Designing an antibody Fv against LeuO

The target is a segment of LeuO, a helix-turn-helix transcriptional regulator from Pseudomonadota. Its binding site takes in two short strands, the loop joining them and parts of nearby helices.

Target sequence: MKSLQTLDLNLLKAFSVLMDERNVSKAAERLAITQPAMSGVLTRLRDSFDDPLFVQVQRGVVPTNQALELAPQVKKC

Starting Fv: VH: QVQLVQSGAEVKKPGASVKVSCKASGYKFTYGSINWVRQAPGQGLEWMGEIIVYYGEAYYDEKFQGRVTMTRDTSISTAYMELSRLRSDDTAVYYCARVTGFDDDGSYYWGQGTTVTVSS VL: DIQMTQSPSFLSASVGDRVTITCRASQSIGSYLAWYQQKPEKAPKRLIYKASYLVSGVPSRFSGSGSGTEFTLTISSLQPEDFATYYCQQLHSDTLTFGQGTKLEIK

This is the structural model for those sequences.
Amino acid sequence: MKSLQTLDLNLLKAFSVLMDERNVSKAAERLAITQPAMSGVLTRLRDSFDDPLFVQVQRGVVPTNQALELAPQVKKC
Amino acid sequence: QVQLVQSGAEVKKPGASVKVSCKASGYKFTYGSINWVRQAPGQGLEWMGEIIVYYGEAYYDEKFQGRVTMTRDTSISTAYMELSRLRSDDTAVYYCARVTGFDDDGSYYWGQGTTVTVSS
Amino acid sequence: DIQMTQSPSFLSASVGDRVTITCRASQSIGSYLAWYQQKPEKAPKRLIYKASYLVSGVPSRFSGSGSGTEFTLTISSLQPEDFATYYCQQLHSDTLTFGQGTKLEIK
């Protein structure tokens, strides 16, 4: 598992926006990127933490336990 | 690619239970949810519930609360729907369907359906 | 629960006609609506997601519009393969209710 200190700050920013929006399309809009680009960011986050971080449901996403634990640490950055 | 394969047709008597399986392949099973939808003969689609595979937590339509249980076994990528205290008006085709992933084009994948007939 | 009401329940039309099907929600659902096509003895097929986005591979004669409480599905020039039953589904709440369906048959 990578530490927060070695991650790209742009990935951490995207993680925080996903935690706020709980919706991939809205997160992409807020970050001013395309939805495919947002999906690529999420893939890299998942690889970095070896966890889904967000699981898809009909209306958006639900954070995993690891994402919930990670969120306060990312806010401090 | 993405495939949902359901268990075979069932004939049951009133008061019995039925358990339908839905085996998933072609995607990471724990990354999404499975929905269960039924359709009685000549009738419309009726949403029954959704299970979030990662957590194993299910949400049911009020109409089925207390009679339906949705579960999954992540080791064999299979979701289950069990309906108890069957009545004749539970005769229907039962479908599982998967919610699309983040980079999908809005596609919604369905199992082939499982016919459950409840007759005395 | 959010109730979804489709109109008409039954529609008879000819090849080449423009067809409009309406779906009304009992409360605002934003754009969280999908449209489905179902042929006899077959699983449904999603046509439209997020009220107006066409699923890949669906012919461009299909279009969706609306937000809030009123939504439409339009087929601009009806083809023989379009005779089917059409359903809307709201995706806004924890209970993902379907409309009652609109059966479209050949005149």

HC and LC mark the binder's heavy and light chains, and numbering is sequential along each chain. All structures and binding outcomes here are computed, and none is measured.

At the start, HC CDR1 and CDR2 lie along target V55, Q56 and V57. Both chains surround target Q58, and HC F102 reaches toward helical target residues S39 and R46. Each trial alters the incumbent, the best design so far.

1. Does HC G101H+F102Y make the association less stable? Yes, it is predicted to be less stable. In the starting CDR3, HC G101 grazes target Q56, while HC F102 nestles among target residues including V24, L42, F54 and V61. Both substitutions add bulk and polarity, but the variant cannot be placed reliably, so contacts do not reveal which is responsible. Neither is kept.

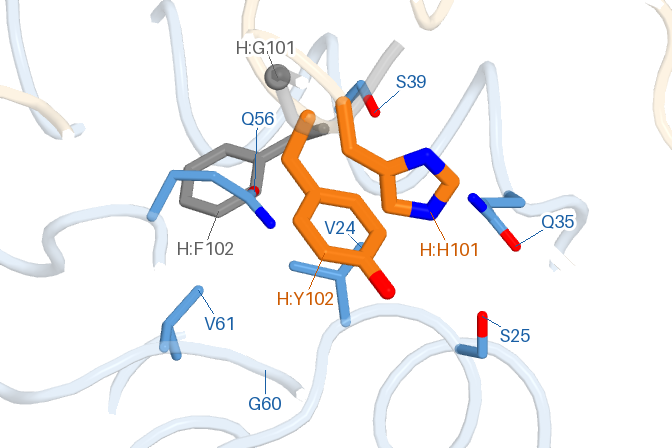
HC G101H+F102Y is shown near target V24, S39, Q56 and V61, with old side chains gray, new ones orange and target residues blue. These views use one predicted model apiece and draw its polar contacts as dashes; the text goes by what most predictions agree on, which may be fewer bonds.

2. What does HC E50I+I52L do to affinity? It sharply reduces predicted affinity, and the pair is dropped. In the incumbent's CDR2, HC E50 hydrogen-bonds to the backbone of target Q58, and HC I52 rests against target V57. An isoleucine side chain cannot make that hydrogen bond, a plausible cost, though leucine's different branching may also matter. No dependable pose emerges to settle it.

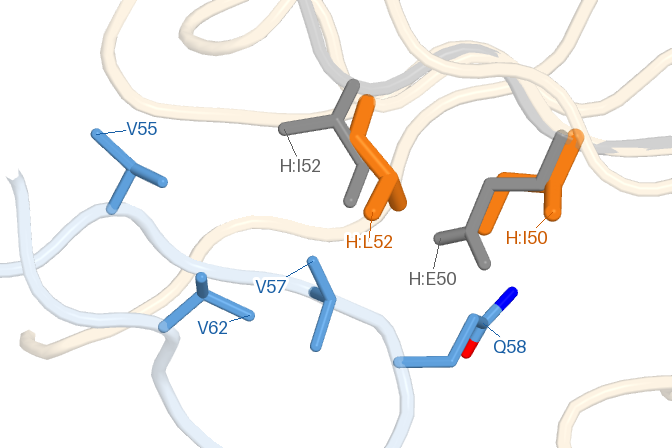
HC E50I+I52L is laid onto the earlier design's pose beside target V55, V57, Q58 and V62.

3. Would HC T100G+S107M bind less well than the incumbent? No, it is predicted to bind better, and both CDR3 substitutions are carried forward. HC position 100 gives up a faint contact with target Q56, while HC M107 brushes target Q58, where serine had no steady partner. HC E50 now leans on target Q58 and HC Y55 on target V62, although HC Y108 loses target Q58 and HC Y54 loses target P52. Since the new residues touch so little, the benefit may be indirect, perhaps from glycine letting the loop resettle.

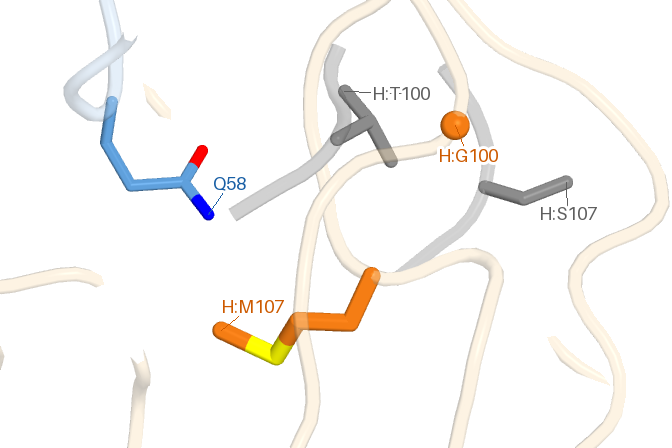
HC T100G+S107M is shown with target Q58.

4. What happens to binding if HC V99P + LC L91N is introduced? Predicted binding increases, and this becomes the incumbent. HC P99 lies against target Q56 as valine did, while LC N91 only skims target R59, to which LC L91 made a backbone hydrogen bond. Elsewhere, HC D103 gains hydrogen bonds to target S25, and HC Y54 regains target P52. Proline may steady HC CDR3, and asparagine in LC CDR3 may suit the polar target loop, but their contributions cannot be separated.

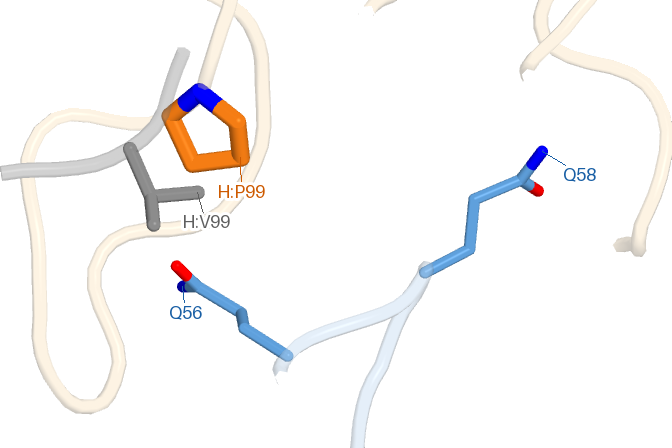
HC V99P is shown with target Q56 and Q58.

5. In which direction does binding move with HC Y55H + LC D94L? Downward: modelled binding deteriorates, and the incumbent stays. In CDR2, HC H55 preserves tyrosine's hydrogen bond to the backbone of target P63 and adds packing against target T64. In CDR3, LC L94 lightly touches target R59, where aspartate had no steady contact. These contacts do not explain the decline, although removing a negative charge near an arginine could contribute.

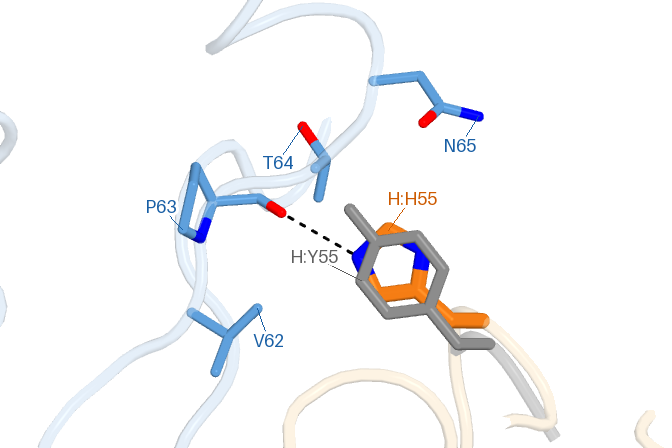
HC Y55H is shown beside target V62, P63, T64 and N65.

6. Would HC E50L+Y54R be worth keeping? No, predicted binding declines steeply. In the incumbent, HC E50 holds target Q58 by its backbone, and the CDR2 ring of HC Y54 covers target P52, V55 and T64. The variant has no trustworthy pose. Losing the glutamate's hydrogen bond and placing a charge on a largely nonpolar patch are both possible causes.

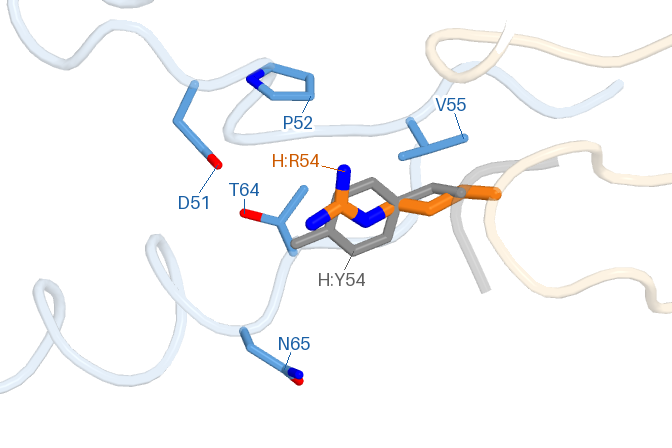
HC Y54R is shown near target D51, P52, V55 and T64.

7. Does HC Y31M+E50L make the association less stable? Yes, far less stable in the prediction, so it is set aside. In the incumbent's CDR1, HC Y31 lies against target R46 and P52, and its backbone bonds to that of target Q56. The variant's placement is too uncertain to read. Every nonpolar replacement of HC E50 so far accompanies a large loss, which suggests that its bond to target Q58 matters, though it never changes alone.

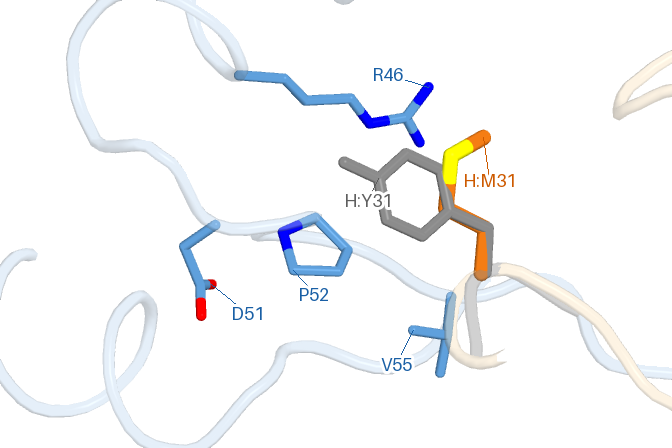
HC Y31M is shown near target R46, D51, P52 and V55.

8. What does HC Y31W+S33Q do to affinity? It greatly reduces computed affinity, and neither CDR1 substitution is kept. HC W31 still meets target R46 and P52 and reaches target D51, but the backbone bond to target Q56 disappears. HC Q33, like serine, makes only glancing contact. HC E50 loses its bond to target Q58, and HC D103 switches from target S25 to S39. The larger side chains may push the binder out of register with the strand.

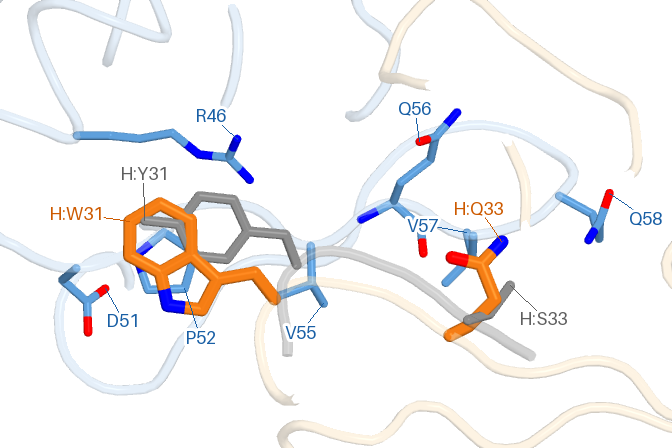
HC Y31W+S33Q is shown with target R46, P52, Q56, V57 and Q58.

9. Would HC F102Y + LC Y32D bind less well than the incumbent? No, it is expected to bind about as well, and the incumbent stays. HC F102 by now rests only on target V24, whereas tyrosine also meets target L42, Q56 and V61 and hydrogen-bonds to target R46. In CDR1, LC D32 abandons the contact that LC Y32 made with target R59. A gain on one chain may offset a loss on the other, or both effects may be small.

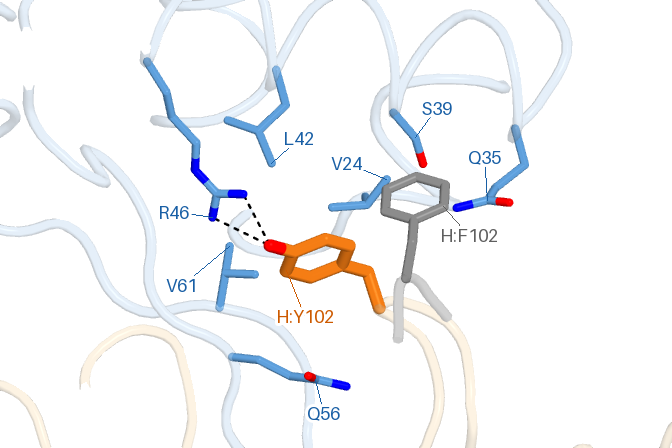
HC F102Y is shown among target V24, L42, R46, Q56 and V61.

10. What happens to binding with HC Y31D+F102W? Predicted binding decreases, so the pair is discarded. HC D31 keeps the backbone bond to target Q56 but exchanges ring packing for a salt bridge with target R46. HC W102 extends beyond target V24 to L42, R46, Q56 and V61. HC R98 gains a hydrogen bond to target Q56, while HC Y54 slips off target P52. The added contacts may not repay the uncovering of that proline.

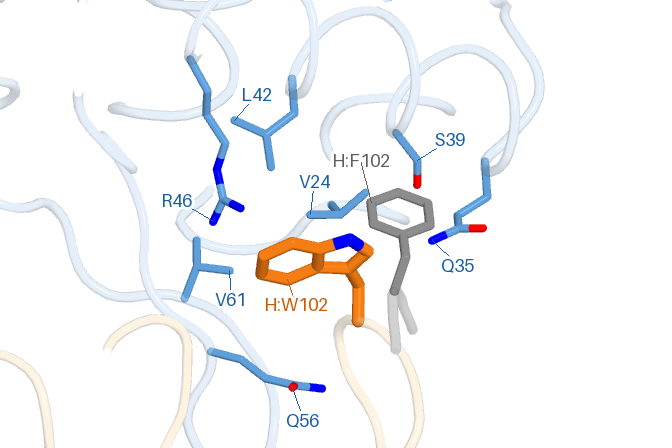
HC F102W is shown among target V24, L42, R46, Q56 and V61.

11. Which way does binding move with HC Y54K+D105L? Steeply downward in the prediction, leaving the incumbent in place. HC K54 forms a salt bridge with target D51 and retains target P52 and T64, but loses target V55. In CDR3, HC L105 presses on target R59, which aspartate only grazed. HC Y55 trades its bond to target P63 for packing nearby, while HC E50 and HC P99 lose packing on target Q58 and Q56 respectively. A flexible lysine may be a poor stand-in for a flat ring, though the lost acid could also matter.

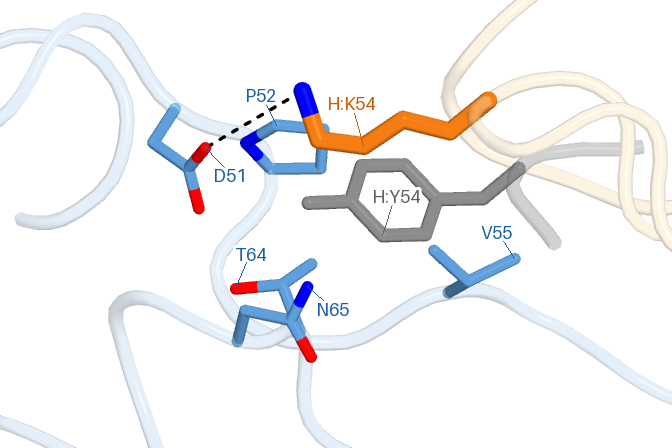
HC Y54K is shown near target D51, P52, V55 and T64.

12. If HC Y31D+E57T were adopted, would it be worth keeping? No, modelled binding declines. HC D31 again pairs with target R46 and keeps its backbone bond, while neither it nor HC Y54 covers target P52. HC D103 also lets go of target S25. HC position 57, in CDR2, has no lasting target contact before or after, so the missing ring of HC Y31 is the likelier cause.

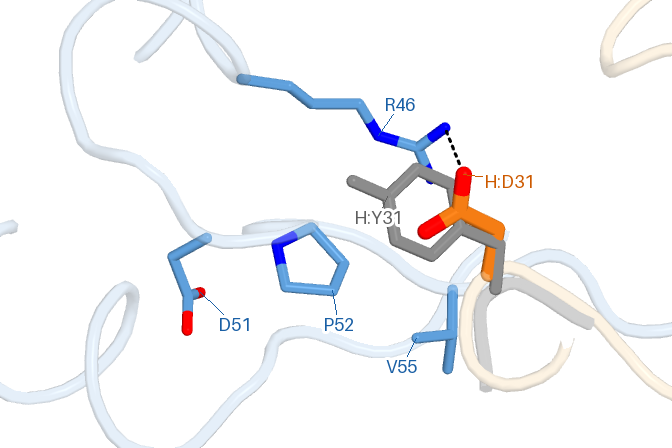
HC Y31D is shown near target R46, D51, P52 and V55.

13. Does HC Y31F+F102Q make the association less stable? Yes, predicted stability falls, and the pair is dropped. HC F31 reproduces tyrosine's contacts with target R46, P52 and Q56, and HC Q102 still meets target V24, so the contacts leave the result unexplained. A polar amide may suit that valine less than a ring does, or the tyrosine hydroxyl may be missed.

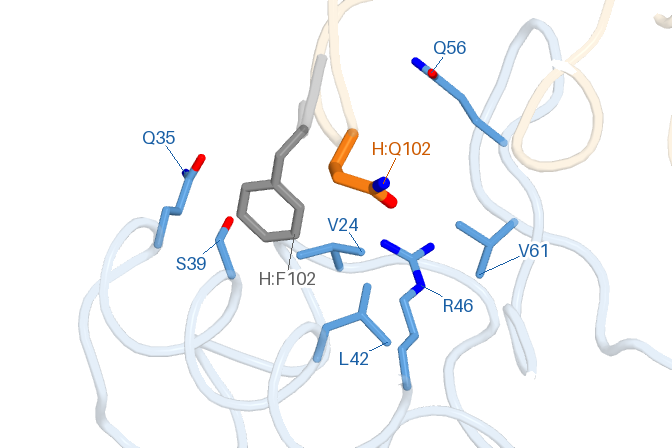
HC F102Q is shown among target V24, S39, L42, R46 and V61.

14. What does HC F102Y + LC H92G do to affinity? It raises predicted affinity, and both substitutions join the incumbent. HC Y102 leaves target V24 and only brushes target Q35, S39 and Q56. In CDR3, LC G92 skims target R59, where histidine made a backbone hydrogen bond. These sparser contacts do not account for the gain. Glycine may let the loop settle around target Q58 and R59, but HC F102Y has now accompanied a loss, a tie and a gain, so its own value is unclear.

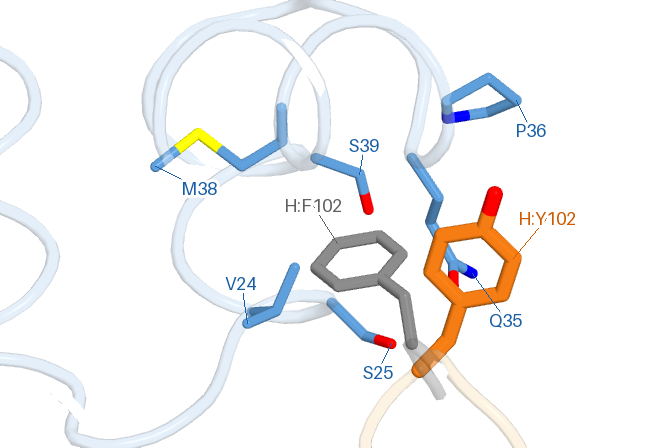
HC F102Y is shown near target V24, S25, Q35 and S39.

15. Would HC N35T+G106H bind less well than the incumbent? Yes, much less well by prediction, and it is not kept. At the edge of CDR1, HC T35 hydrogen-bonds to target Q58 as asparagine did. In CDR3, however, HC H106 loses glycine's backbone bond to that glutamine, and LC N91 loses its bond to it too. This suggests that the pocket around target Q58 tolerates little reshaping, perhaps needing glycine's small size.

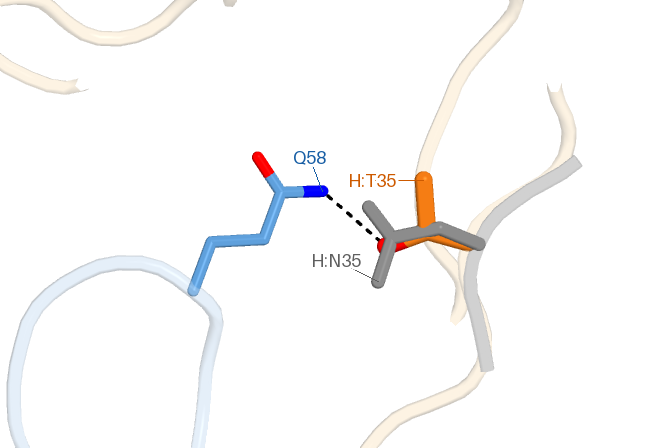
HC N35T is shown with target Q58.

16. What happens to binding if HC I52W+D105R is introduced? Predicted binding decreases sharply, and the incumbent stands. HC I52 fits against target V57, and HC D105 lies at the fringe of target Q58 and R59. The variant yields no reliable pose. Tryptophan may crowd the strand, and the new arginine may repel target R59.

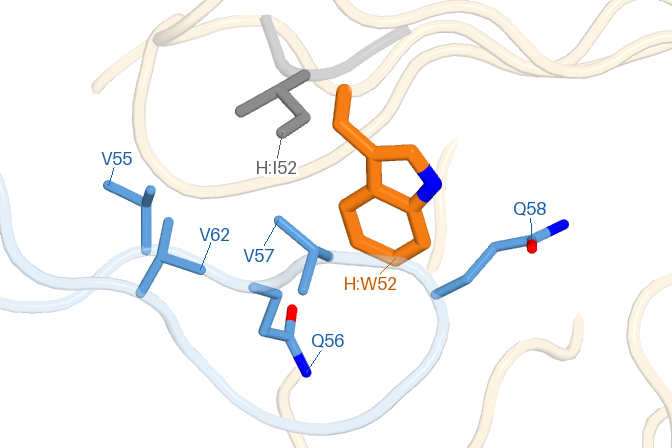
HC I52W is shown near target V55, Q56, V57, Q58 and V62.

The best design comes from trial 14 and carries HC V99P+T100G+F102Y+S107M with LC L91N+H92G. It is predicted to bind far better than the start, with moderate confidence in its modelled interface.

Final Fv: VH: QVQLVQSGAEVKKPGASVKVSCKASGYKFTYGSINWVRQAPGQGLEWMGEIIVYYGEAYYDEKFQGRVTMTRDTSISTAYMELSRLRSDDTAVYYCARPGGYDDDGMYYWGQGTTVTVSS VL: DIQMTQSPSFLSASVGDRVTITCRASQSIGSYLAWYQQKPEKAPKRLIYKASYLVSGVPSRFSGSGSGTEFTLTISSLQPEDFATYYCQQNGSDTLTFGQGTKLEIK

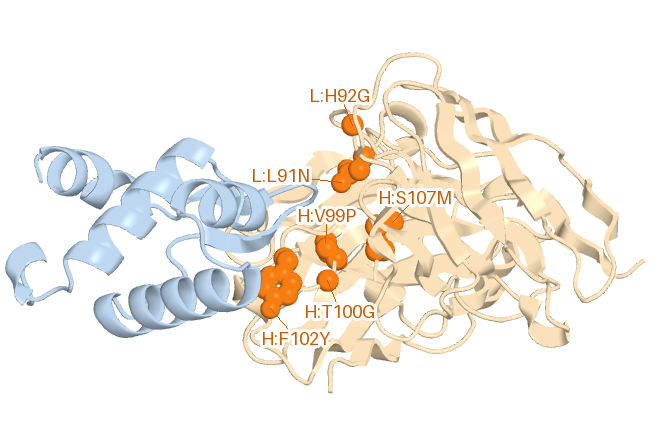
The whole final complex is shown with the target pale blue, the binder pale orange and side chains that differ from the start as orange spheres.

What does this target want from a binder? The predictions favor a close, polar pocket for target Q58, with hydrogen bonds from HC N35, HC E50, the HC G106 backbone and LC N91, and a nonpolar wall from LC L96. Beside it, LC Y32 and LC N91 hold target R59. Along the strand, they favor backbone pairing of HC Y31 and HC S33 with target Q56, and a modest aliphatic side chain, HC I52, against target V57. Tyrosines complete the surface: HC Y31 on target R46 and P52, HC Y54 on target P52, V55 and T64, and HC Y55 bonded to the backbone of target P63 and N65.

The predicted gains all come from paired substitutions in the CDR3 loops, each pair introducing a glycine or proline, which suggests that loop shape matters more than added contact. Although no substitution is tested alone, the predictions argue against making HC E50 nonpolar, enlarging HC S33, HC I52 or HC G106, and trading the rings of HC Y31 or HC Y54 for salt bridges.